Scientist: The target is the CBM21 domain of GSY2-interacting protein PIG2 from Saccharomyces cerevisiae: LNLSRGRPVFLQEITLLTGFHNMVIIGKVFVKNIYFDKKIIVRYTWDAWRTFHESECVYFSNANGILPGSNMDIFKFSIDDIHNPNDKDSNISQLEFCIQYLTWGVDRSRKEYWDNNDSANYKID

The starting minibinder is: LNKGDKVELEIEIRLYPGPDDKGEWRMQWAYTLRIFVNGKLYEKFRTHSKKEWKKRVREARKLQ

Structure prediction before any mutation:
């Protein structure tokens, strides 16, 4: 089971639930342990990248239960949006996003990786 | 469904790893539509087909 194809960061899963009052978007990301200091940012847009927003992921757990021996962790993010899908004046917009992984070593080495779904980004209608 | 019924929709879109029709583990989309009539669950529709889900959502919105 090699879902990563060798990538140091990639989306595990995402759930978008819209309904009664607001939109709830929660996702999880696999992250390879390269250095101890990490920053995982989800960049997302509702307007085809005319503007974008960022959500920082927080550590959730190691990935040993799903990816044994991989030396990966799971990070969790949420996207808060006050879009009311039951409002007749609201249109559901397409969410597009990608994931940035920054990590730093003790010698100030910096590495940057992306999961952008093979340059197409993730898109949810 | 009666005239004056309150129809509400709940949409869930999930992307997750799982076995496909051939048993291969890959990222898959799952689309769920829940239709509530007067606060009670009336119908639940779930598919891996974005096309079928969009069609069903359009039909359900006509009930609102």
């Amino acid at each position: 089971l090699n879902l990563s194809r060798g990538r140091p960061v990639f989306l595990q899963e995402i759930t978008l639930l819209t309904g009664f009052h607001n939109m709830v978007i929660i996702g999880k990301v696999f992250v390879k342990n390269i250095y101890f200091d990490k920053k995982i940012i989800v960049r997302y847009t509702w307007d085809a990248w005319r503007t974008f927003h960022e959500s920082e992921c927080v550590y959730f757990s190691n990935a040993n239960g799903i990816l044994p021996g991989s030396n990966m962790d799971i990070f969790k993010f949420s996207i808060d949006d006050i879009h009311n899908p039951n409002d007749k004046d609201s249109n559901i917009s397409q969410l597009e996003f990608c994931i940035q992984y920054l990590t730093w070593g003790v010698d100030r080495s910096r590495k940057e990786y992306w999961d952008n779904n093979d340059s197409a980004n993730y898109k949810i209608d | 469904l009666n005239k004056g019924d309150k129809v509400e929709l709940e949409i869930e879109i999930r992307l997750y790893p799982g076995p496909d029709d051939k048993g291969e583990w890959r990222m898959q989309w799952a689309y769920t539509l829940r239709i509530f009539v007067n606060g009670k669950l009336y119908e639940k529709f779930r598919t891996h087909s974005k096309k079928e889900w969009k069609k069903r959502v359009r039909e359900a919105r006509k009930l609102q």

Colleague: All structures and binding outcomes here are computational estimates, and none has been measured.

Scientist: What does the binder mutation L9I do?

Colleague: Predicted affinity stays about the same, so the starting design remains the parent. Leucine and isoleucine both only graze the target's Thr18 and Gly19, which may be why moving the branch matters little.

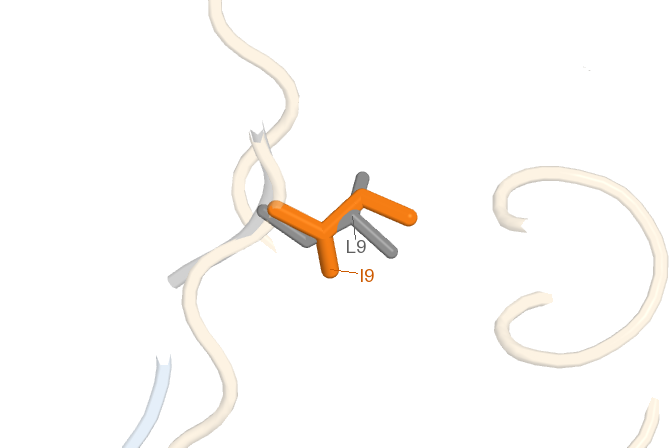
L9I, with the old binder overlaid on the new pose; close-ups show old side chains in gray, new ones in orange and target residues, when near enough, in blue. Dashes in these pictures mark polar contacts in a single prediction; only those that persist from model to model count as bonds in the text.

Scientist: What about I11L+W25F?

Colleague: This variant is predicted to bind better and becomes the parent. Binder Leu11 keeps the backbone hydrogen bond to target Thr18 and now packs against that residue too. Binder Phe25 rests on the target's Leu1 and Leu3, as tryptophan did. The added packing may explain the gain, but neither mutation is tested alone.

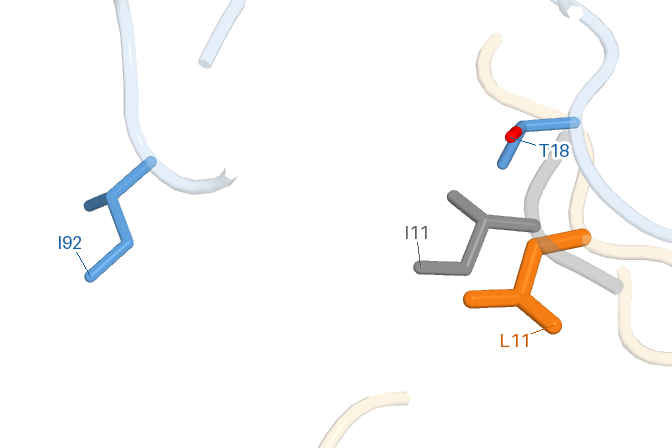
I11L with target Thr18 and Ile92.

Scientist: How does Y16F fare?

Colleague: The calculation has no real preference, so the parent stays. With or without its hydroxyl, the ring only brushes target Gln12 and Glu13. Binder Leu11, Ile13 and Trp53 gain contact with target Ile92, to no evident benefit.

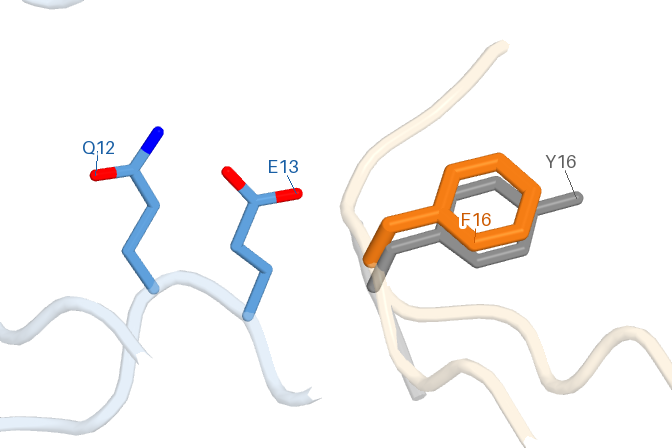
Y16F with target Gln12 and Glu13.

Scientist: And L11K+R14E?

Colleague: Predicted affinity decreases sharply, and the pair is dropped. In the parent, Leu11 packs against target Thr18, and Arg14 forms a salt bridge with target Glu13. The variant cannot be placed reliably, so its contacts are unknown. Glutamate could repel Glu13, and a charged lysine may suit the packing site poorly.

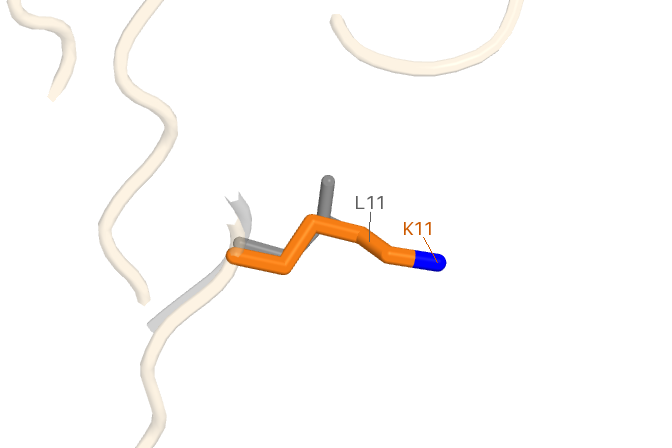
L11K, with the old binder overlaid on the new pose.

Scientist: What happens with L9T+R14I?

Colleague: It is a far poorer predicted binder than the parent, with no dependable bound model. Binder Leu9 had little contact to lose, whereas isoleucine cannot replace arginine's charge pairing with target Glu13. That makes R14I the likelier cause, though it is not isolated.

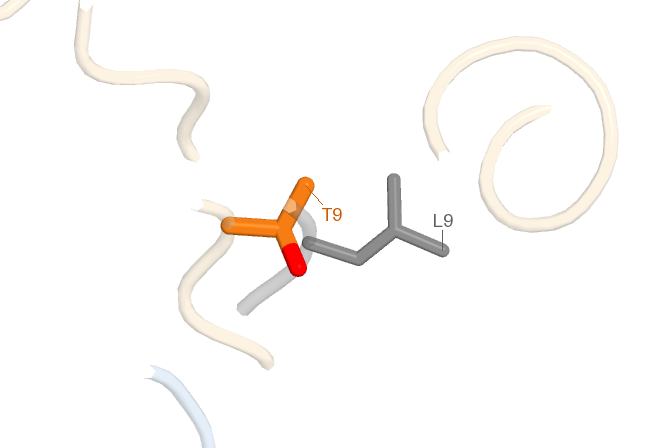
The L9T site on the binder.

Scientist: What does L9N do by itself?

Colleague: Predicted affinity increases slightly, and this becomes the parent. Asparagine, like leucine, only skims target Thr18, Gly19 and Phe20, so the contacts do not explain the gain.

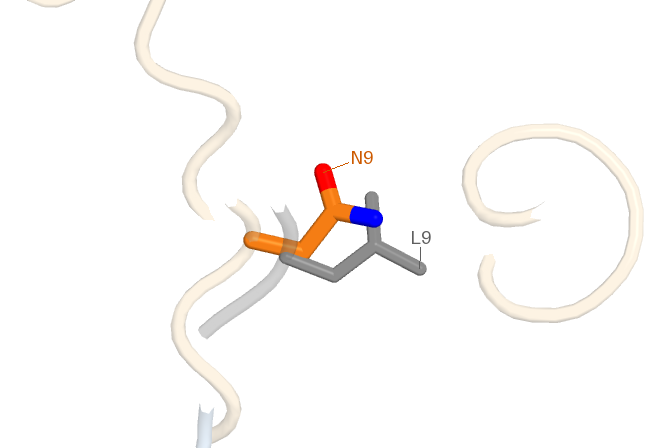
The L9N site on the binder.

Scientist: How about Y16F+P17L?

Colleague: It is predicted to bind far better, and both mutations carry forward. Binder Pro17 lay against target Leu3; the new leucine packs against target Phe10 and makes a backbone hydrogen bond with target Gln12. Binder Phe16 now settles onto target Glu13, and binder Leu15 reaches target Leu11.

Proline lacks a backbone NH, so replacing it plausibly lets the binder's first strand pair further along the target's strand. Y16F alone was neutral in an earlier parent, which points to P17L or to the two working together.

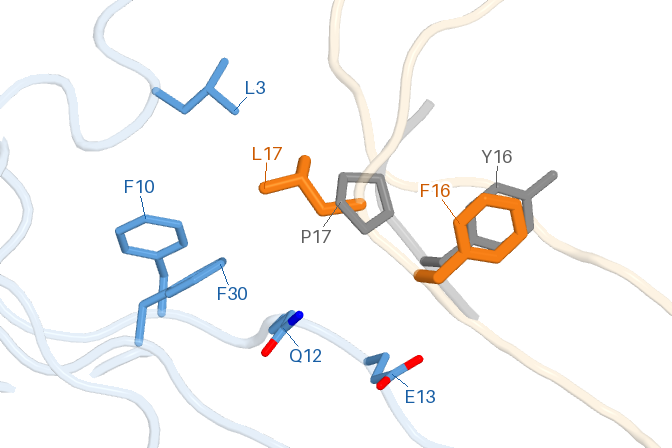
Y16F+P17L with target Leu3, Phe10, Gln12, Glu13 and Phe30.

Scientist: What comes of N9L+E24V?

Colleague: Predicted binding is essentially unchanged, and the parent is kept. Binder position 9 still just grazes target Thr18 through Phe20, and position 24 makes no lasting contact as either residue. Contacts gained elsewhere, including binder Leu17 against target Phe30, bring no net advantage.

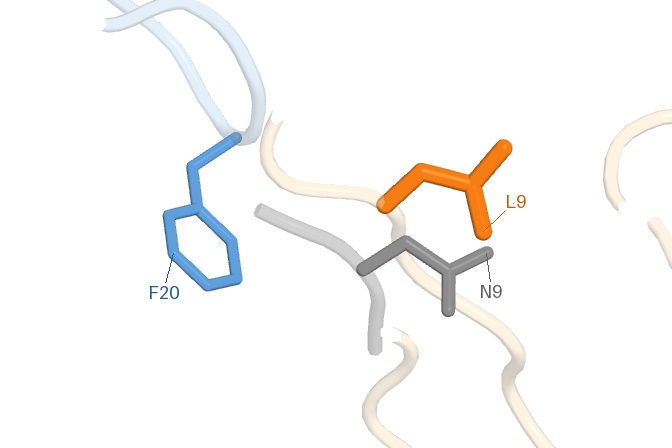
N9L with target Phe20.

Scientist: And E8V+F36N?

Colleague: The calculation disfavors it, so neither mutation stays. Binder Val8 packs against target Phe20 as glutamate did, but binder Asn36 hardly reaches the ring that Phe36 leaned on. Binder Glu10 picks up contact with Phe20, while binder Leu15 loses target Tyr122. Lost aromatic packing is a reasonable explanation, although E8V may contribute.

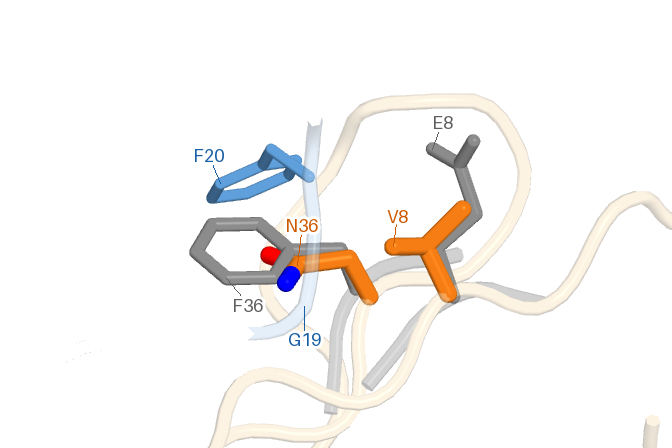
E8V+F36N with target Gly19 and Phe20.

Scientist: Where does E10Y+R14M land?

Colleague: It is predicted to bind worse, and the parent stands. Binder position 10 trades packing against target Leu17 for Gly19 and Phe20. Binder Met14 touches target Glu13 but has no charge for a salt bridge. Binder Phe16 also loses Glu13, though binder Leu17 gains target Leu3. The new packing apparently fails to repay the losses, but either mutation could be responsible.

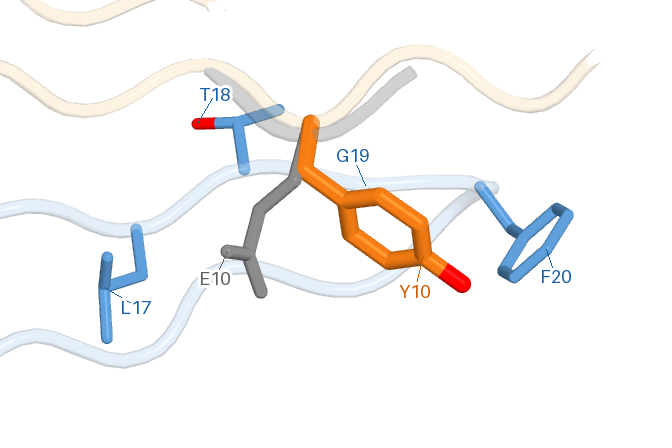
E10Y with target Leu17, Thr18, Gly19 and Phe20.

Scientist: What is the effect of I13Y+R14Y?

Colleague: It is strongly disfavored by the calculation and is set aside. The parent's Ile13 shares a backbone hydrogen bond with target Leu16, next to the Arg14 salt bridge. No trustworthy arrangement emerges for the variant, so I can only infer that bulky rings crowd the paired strands, that the lost charge hurts, or both.

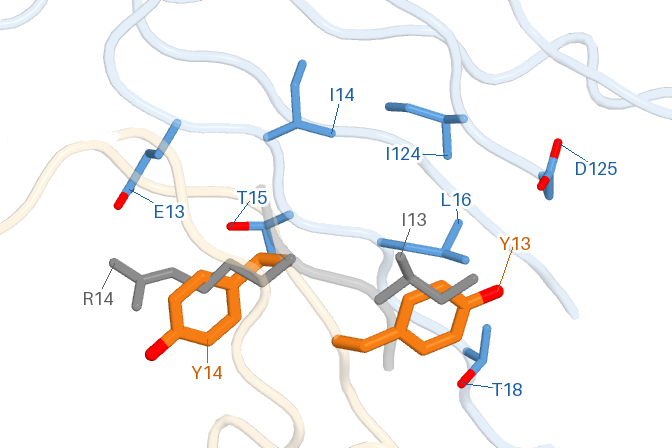
I13Y+R14Y with target Glu13, Ile14, Thr15, Leu16, Thr18, Ile124 and Asp125.

Scientist: How does E8L+F16K compare with the parent?

Colleague: Predicted affinity decreases greatly, so the parent remains. Its Glu8 packs against target Phe20 and its Phe16 against target Glu13, but the variant's placement is too uncertain to read contacts from. Lysine might seem a natural partner for Glu13, yet any attraction fails to rescue this pair.

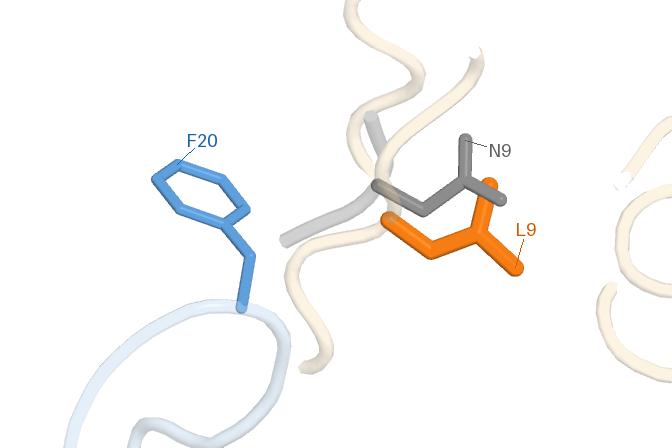
N9L with target Phe20.

Scientist: What about N9L+W29T?

Colleague: It is about as good a predicted binder as the parent, which is retained. Binder Leu9 forms a backbone hydrogen bond with target Phe20, which asparagine only brushed. Binder Thr29 gives up tryptophan's packing against target Ile124, and binder Leu15 loses target Leu11 and Tyr122. The gain and losses may offset each other.

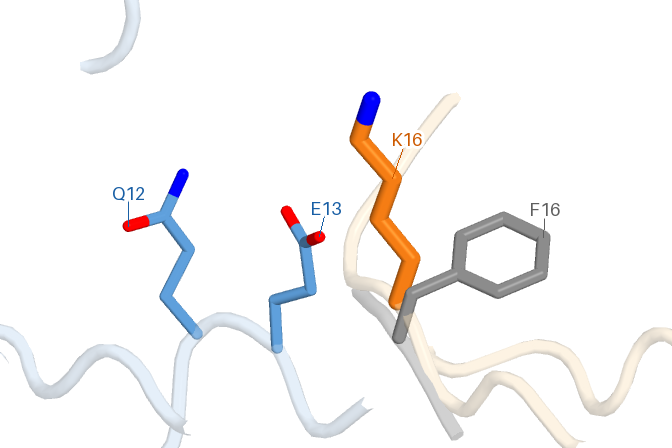
F16K with target Gln12 and Glu13.

Scientist: And W29N?

Colleague: It is predicted to bind slightly worse and is not kept. Asparagine loses the packing that binder Trp29 made against target Ile124. Binder Leu15, Leu17 and Met27 gain contacts with target Ile124, Leu3 and Tyr122, respectively. With the threonine result, this suggests a modest role for tryptophan that other contacts can partly fill.

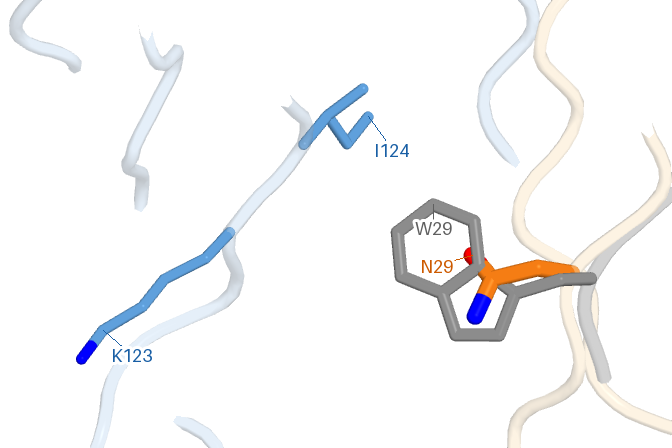
W29N with target Lys123 and Ile124.

Scientist: Which design is best overall?

Colleague: The one carrying L9N+I11L+Y16F+P17L+W25F, which has a confidently modelled interface and is predicted to bind far better than the start: LNKGDKVENELEIRLFLGPDDKGEFRMQWAYTLRIFVNGKLYEKFRTHSKKEWKKRVREARKLQ

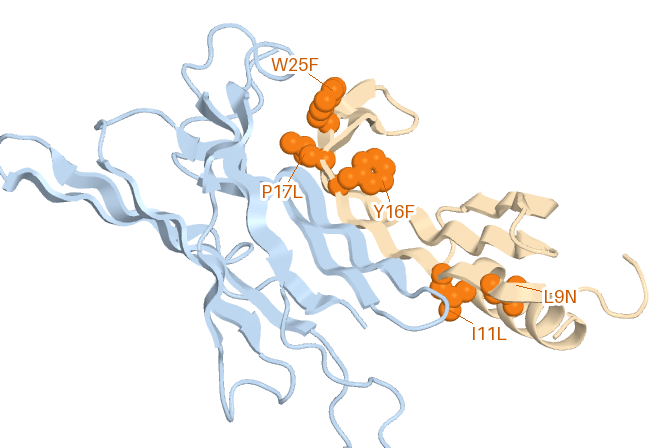
The final complex, with the target pale blue, the binder pale orange and side chains that differ from the start as orange spheres.

Scientist: What does this target want from a binder?

Colleague: The predictions favor strand pairing, with backbone hydrogen bonds from binder positions 11, 13, 15 and 17 to target Thr18, Leu16, Ile14 and Gln12. The best design has aliphatic side chains at all four, including leucine rather than proline at 17. Between them, binder Arg14 supplies a positive charge for target Glu13, and Phe16 packs against it. Aromatic binder residues add support: Phe36 on target Phe20, Phe25 on target Leu3 and, more dispensably, Trp29 on target Ile124. Binder position 9 tolerates several residues, with a slight edge for asparagine.

The predictions argue against replacing binder Arg14, since every variant without it fares worse. They also caution against lysine at binder position 11 or 16, tyrosine at 13 and losing the ring at 36, though all these warnings rest on paired mutations.